Mutating a minibinder against a cupin from unclassified Chloroflexota

Target cupin: MSRPELEARLRSEGLDAGAWSNGPGDRYAAHLHGYDKVLVCTAGSIRFGLPEHGGSAVLAVGDRLDLPAGTTHDAVVGPAGVTCLEADLPAGRLAELCRRVAGEW

Starting minibinder: GFEEMLAYFKARLSPEEFKIARRMIRNARYDFEYFKAQGASPEELQELYDSAFQDVERYIRAYRANGRSTTGLRLH

Here is the predicted structure of the unmutated complex.
């Protein structure tokens, strides 16, 4: 699924997404935000560590992560780098922490 | 408050740069409301305000230095 198609899907849900990218192997320390995030990988891959949930969420192209406010997460960018779309929302708009596989959302 | 911060950056940044700042300040407002609801002290809330201003300045400076591109940039 192309980036424009993924952007259109997010817009159809009322989500205003911006894009960001990072290089292979970039790491981000555990952190949290007081807002909800919807993340969609459009190129490469990224692994989000979710220490409070005992696991991680790997996003490949087309995969989505719904990340509620207050969820601690870290990240490791995959070997080919990553580009993601991100829409941010006030806390309480996402029902739950949820990874959605490409084609299933 | 955050309206004054928006006016400050609107007056000083290019339209493209201000689009970035507006998004960052919107997220800072979301953070403020979340942590206020969690019982953050006035001092902690003031720190959130001050950090938001500094974060926009640092990000825009990095954006300019990066050829006016967001590639490889992150708010810290």
């Amino acid at each position: 699924m192309s980036r424009p198609e993924l952007e259109a899907r997010l817009r159809s849900e009322g989500l205003d997404a911006g894009a960001w990218s990072n290089g292979p192997g970039d790491r981000y320390a555990a952190h949290l935000h007081g807002y909800d995030k919807v993340l969609v990988c459009t190129a490469g891959s990224i692994r989000f560590g979710l220490p409070e949930h005992g696991g991680s969420a790997v996003l490949a192209v087309g995969d989505r992560l719904d990340l509620p406010a207050g969820t601690t997460h870290d990240a490791v960018v995959g070997p080919a780098g990553v580009t993601c779309l991100e829409a941010d929302l006030p806390a309480g708009r996402l029902a739950e922490l949820c990874r959605r596989v490409a084609g299933e959302w | 408050g955050f309206e004054e911060m928006l006016a400050y950056f609107k007056a000083r940044l290019s339209p493209e740069e201000f689009k970035i700042a507006r998004r960052m300040i919107r997220n800072a407002r979301y953070d403020f409301e979340y942590f206020k609801a969690q019982g953050a002290s006035p001092e902690e809330l003031q720190e959130l305000y001050d950090s938001a201003f500094q974060d926009v300045e640092r990000y825009i400076r990095a954006y300019r230095a990066n050829g006016r591109s967001t590639t490889g940039l992150r708010l810290h």

Nothing here comes from an assay, as all structures and effects on binding are a model's predictions.

1. The first design makes Y34H+G72Q in the binder. Y34, on helix 2, lies against target G34, A69 and A91, while G72, in the C-terminal loop, forms a backbone-to-backbone hydrogen bond with target S21. The predicted effect is strongly negative, and the starting sequence is kept. The mutant cannot be placed reliably, so there are no new contacts to read. Histidine may cover the tyrosine's patch poorly, or the loop may need glycine's flexibility.

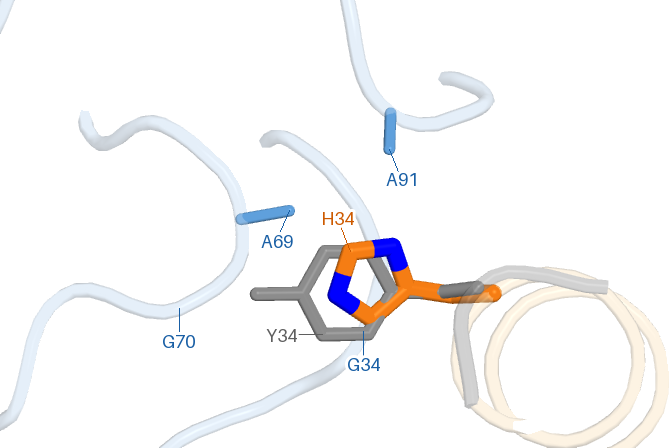
Y34H beside target G34, A69, G70 and A91, with the old side chain gray, the new one orange and target residues blue. Dashes in these pictures mark polar contacts in a single prediction; the text counts only contacts that most of the models share.

2. Next is Y30R+R74M. Binder Y30, on helix 2, rests on target Y35, L89 and P90, and the loop's R74 leans on target Y28. Computed binding goes down sharply from the start, so neither mutation is kept. No dependable binding mode emerges. Putting a charge on a largely nonpolar patch is a plausible cost, though R74M may contribute.

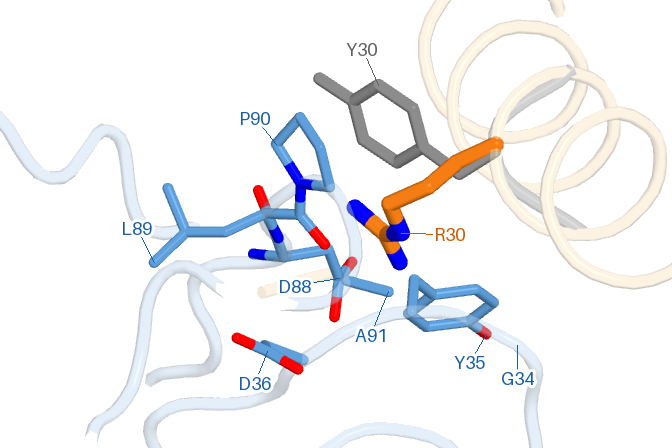
Y30R laid onto the earlier design's pose, near target Y35, D88, L89 and P90.

3. L73M changes a binder loop residue that only grazes target S21 and N22. Computed binding is essentially unchanged, and the start remains the best design so far. Methionine just brushes target N22. With so little contact, it probably matters little which of these similar side chains sits here.

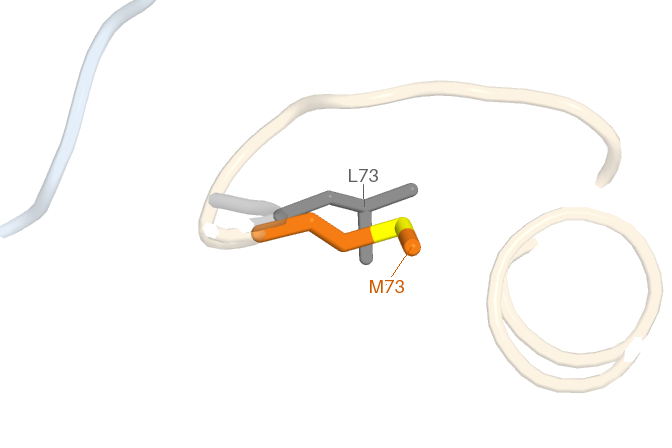
L73M, with no target residue close enough to be drawn.

4. H76P replaces the binder's C-terminal histidine, which has no consistent contact with the target. The modelled interface improves, making this the best design so far. Proline nestles among target W20, Y28, I46, F48 and A75, and its backbone hydrogen-bonds to target H31, K37 and H73. Binder R74 also shifts from target Y28 to W20, gaining a backbone hydrogen bond to target N22 and a salt bridge to target E86. The compact, nonpolar ring likely suits this aromatic and aliphatic pocket and anchors the tail.

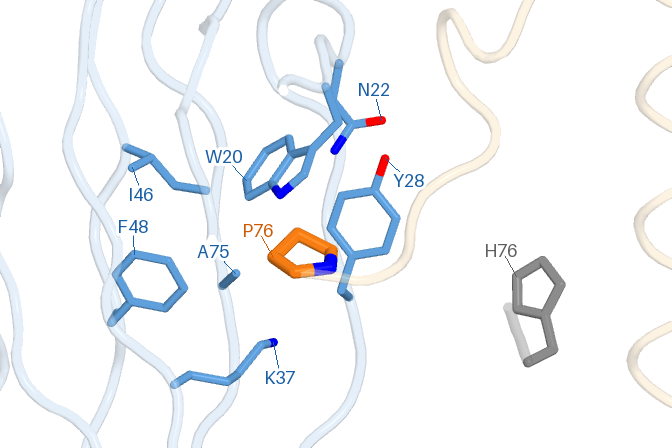
H76P among target W20, Y28, I46, F48 and A75, with the old binder laid onto the new pose.

5. With P76 carried forward, T70P alters a loop threonine that makes no lasting target contact. The mutation is expected to reduce affinity and is dropped. Proline finds no steady partner either. Binder G72 gains a backbone hydrogen bond to target N22, but binder R74 loses a salt bridge to target D88. Restricting the backbone here may shift the tail downstream.

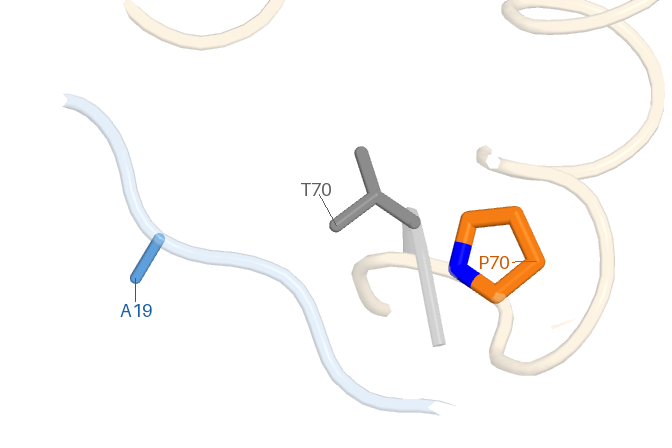
T70P near target A19.

6. R74E+L75N changes adjacent loop residues. Binder R74 contacts target W20, bonds through its backbone to N22 and forms salt bridges with E86 and D88, while binder L75 lies against target Y28 and H31. The predicted effect is positive, and both mutations join H76P in the best design so far. E74 keeps the W20 and N22 contacts without the salt bridges, N75 only skims the target, and binder P76 loses its hydrogen bond to target H31. These losses do not explain the gain, and neither mutation can be credited alone.

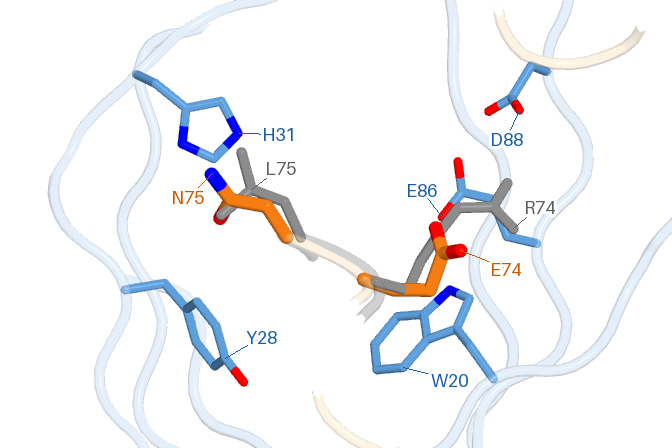
R74E+L75N with target W20, Y28, H31, E86 and D88.

7. Y30L+E74R replaces the binder tyrosine covering target Y35, L89 and P90, and the glutamate touching target W20 and N22. Computed binding goes down against design 6, which stays in place. Leucine reaches Y35 and P90 but not L89. Arginine restores the salt bridges to target E86 and D88, while binder R26 loses its own to D88. Thinner packing could be responsible, as could competition between the arginines.

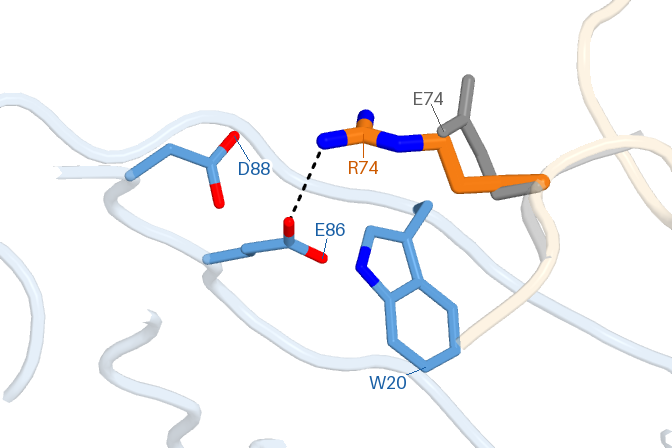
E74R with target W20, E86 and D88.

8. P76T swaps the binder proline seated among target W20, Y28, I46, F48 and A75. The modelled interface deteriorates badly, so proline stays. Of that pocket, threonine contacts only W20, although its backbone hydrogen-bonds to target H31, H33 and K37. Binder E74 also loses its hold on target W20 and N22. This single mutation suggests that filling the pocket positions the tail, and that polar contacts cannot substitute.

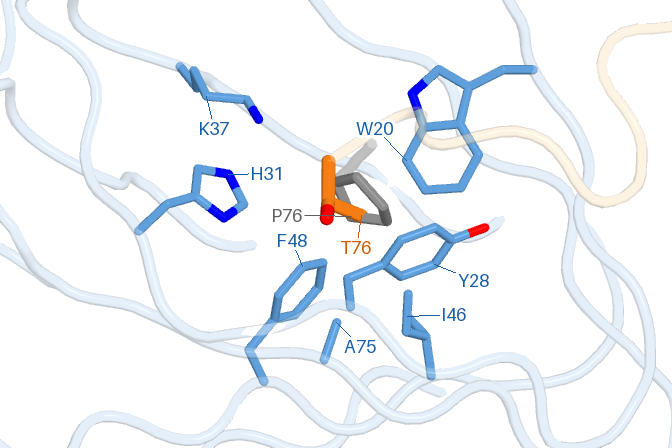
P76T among target W20, Y28, I46, F48 and A75.

9. Y34M+E74I changes the binder tyrosine lying on target G34, A69 and A91, along with the glutamate beside target W20 and N22. The pair is expected to reduce affinity greatly and is discarded. The binder's placement is too uncertain to interpret. As in design 1, losing the broad tyrosine ring may hurt against such small target residues, but a second mutation again clouds the reading.

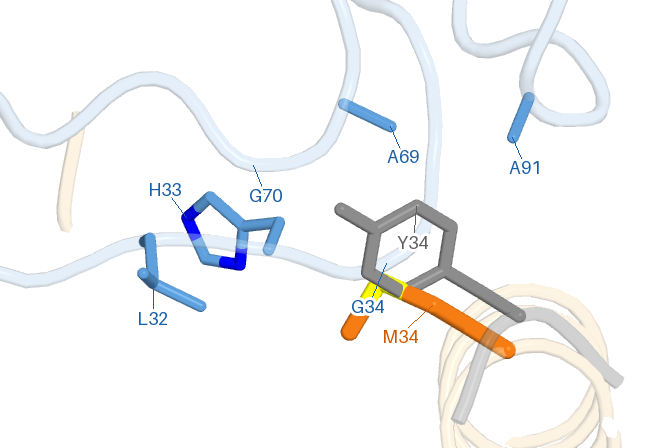
Y34M near target L32, H33, G34, A69, G70 and A91.

10. In Y30R+N75P, the outgoing tyrosine sits on target Y35, L89 and P90, and the asparagine lightly touches target Y28, H31, H33 and K37. Computed binding goes down steeply relative to design 6. R30 keeps the tyrosine's partners, and P75 makes little contact. Binder R23 gains salt bridges to target E86 and D88, and binder P76 regains its bond to target H31. However, binder R26 loses target D88 and binder Y34 loses target A91, suggesting that helix 2 sits less well.

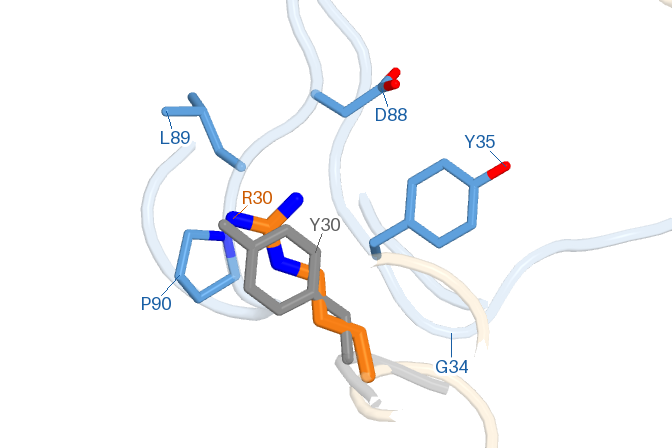
Y30R with target G34, Y35, D88, L89 and P90.

11. Y30K+E74P puts lysine where the binder meets target Y35, L89 and P90, and proline where it meets target W20 and N22. The predicted effect is heavily negative, leaving design 6 as the best design so far. No trustworthy complex is obtained. Lysine may be another poorly tolerated charge at position 30, and proline could distort the backbone that bonds to N22.

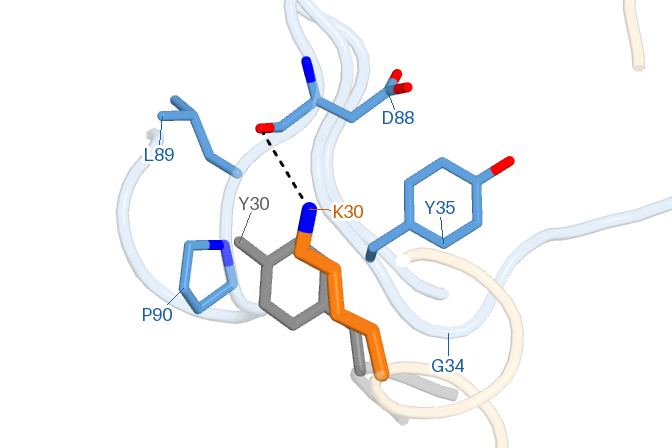
Y30K with target G34, Y35, D88, L89 and P90.

12. R26Q changes the helix 2 arginine that forms a salt bridge with target D88. The modelled interface deteriorates, and arginine is retained. Glutamine has no stable target contact. With nothing else mutated, the lost charge pair is the likely cause.

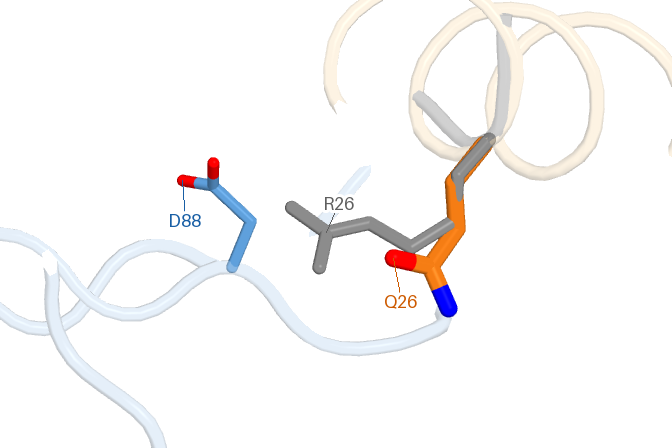
R26Q beside target D88.

13. R26K+E74F alters that same partner of target D88, plus the glutamate at target W20 and N22. This design is expected to reduce affinity and is set aside. Lysine scarcely reaches D88, while phenylalanine preserves the W20 and N22 contacts. Binder R23 picks up salt bridges to target E86 and D88, and binder F35 leaves target L32. Position 26 may need arginine's reach as well as its charge, although E74F could share the blame.

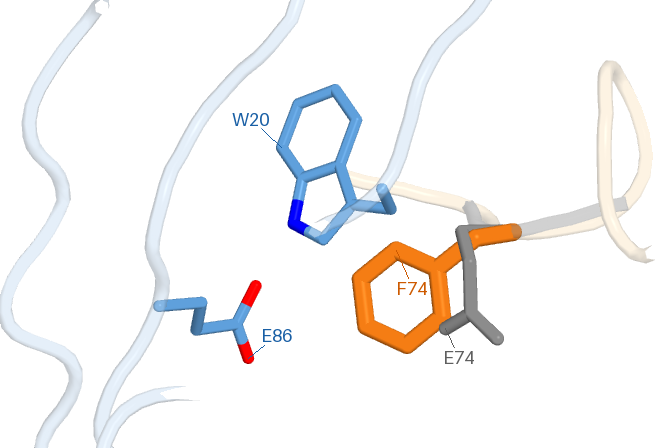
E74F with target W20 and E86.

14. Y30F+E74L removes the hydroxyl from the binder ring on target Y35, L89 and P90, and replaces the glutamate at target W20 and N22. The predicted effect is negative, so design 6 stands. Both new residues keep those partners, and binder N75 settles against target Y28. The contacts do not account for the decline, which could reflect the missing hydroxyl, the missing negative charge or both.

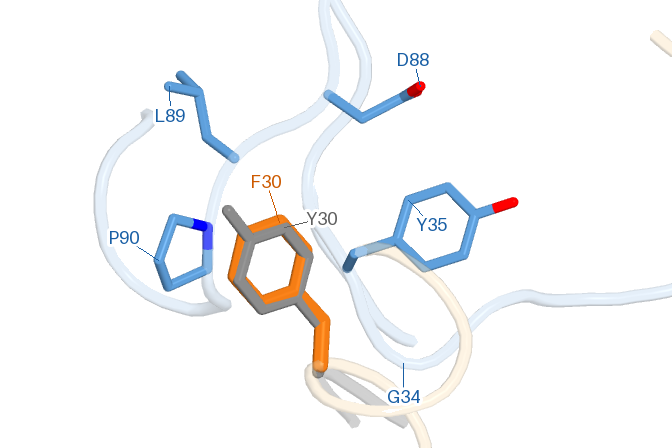
Y30F with target G34, Y35, D88, L89 and P90.

15. Y30R+E74K introduces positive charges at the binder positions facing target Y35, L89 and P90 and target W20 and N22. Computed binding goes down a long way, and neither is kept. Those contacts persist and binder N75 meets target Y28, while K74 pairs with target E86 but lies near the like-charged target K37. As in design 10, binder R26 loses target D88 and binder Y34 loses target A91. The repetition points toward the shared Y30R without isolating it.

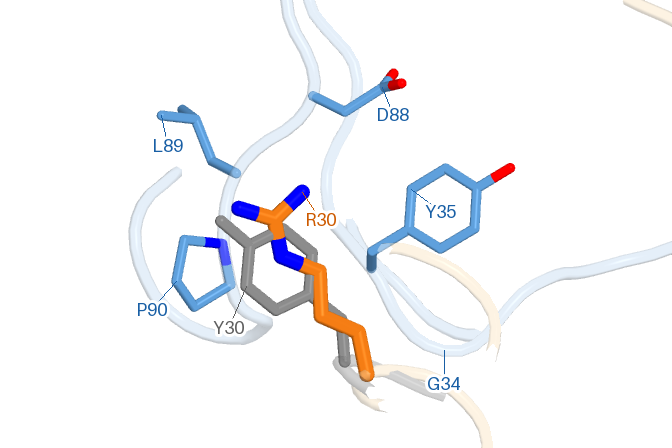
Y30R beside target G34, Y35, D88, L89 and P90.

16. D31E+T71I pairs a helix 2 mutation with a loop mutation. Binder D31 hydrogen-bonds to the backbone of target G34 and touches target Y35, whereas binder T71 only brushes target S21. The modelled interface improves over design 6, and both are kept. E31 retains the aspartate's interactions and adds packing against target H33 and G34. I71 remains marginal, and binder F35 loses contact with target L32. Glutamate's extra methylene plausibly gives a closer fit, though T71I may also contribute.

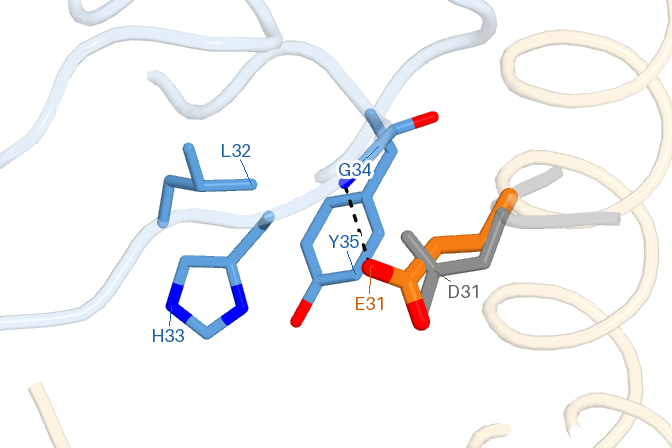
D31E with target L32, H33, G34 and Y35.

The best design overall is design 16, which carries D31E+T71I+R74E+L75N+H76P and is predicted to bind far better than the start, with a confidently modelled interface.

Final sequence: GFEEMLAYFKARLSPEEFKIARRMIRNARYEFEYFKAQGASPEELQELYDSAFQDVERYIRAYRANGRSTIGLENP

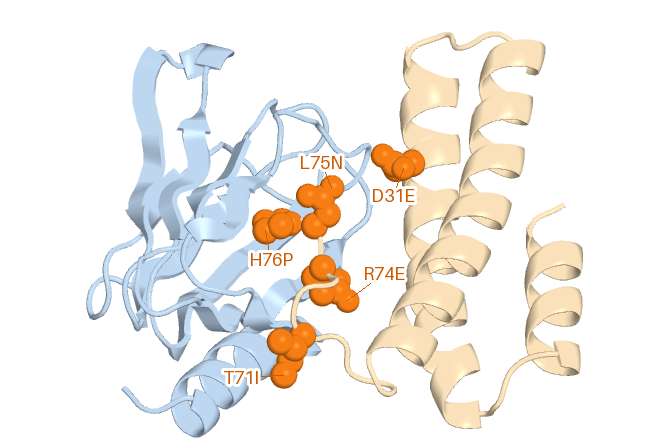
The final complex, with the target pale blue, the binder pale orange and side chains that differ from the start as orange spheres.

For this target, the predictions favor a binder that holds on through both helix 2 and the C-terminal tail. On the helix, they favor arginine at 26 to pair with target D88, and tyrosines at 30 and 34 to cover the target patches around P90 and A91, although neither tyrosine is mutated alone. Glutamate fits at 31, bonding to the backbone of target G34. Binder N27, never varied, contacts target Y35 and hydrogen-bonds to D88.

In the tail, the clearest preference is proline at 76, filling the pocket lined by target W20, Y28, I46, F48 and A75. Binder G72 and E74 supply backbone hydrogen bonds along target S21 and N22. Glutamate is the best-supported choice at 74, though it is only compared alongside other mutations.

The predictions argue against threonine at 76, proline at 70 and glutamine at 26, and, with less certainty, against positive charge at 30 or replacing Y34. Extra salt bridges to target E86 and D88 are a poor guide on their own, since several designs gain them while computed binding goes down.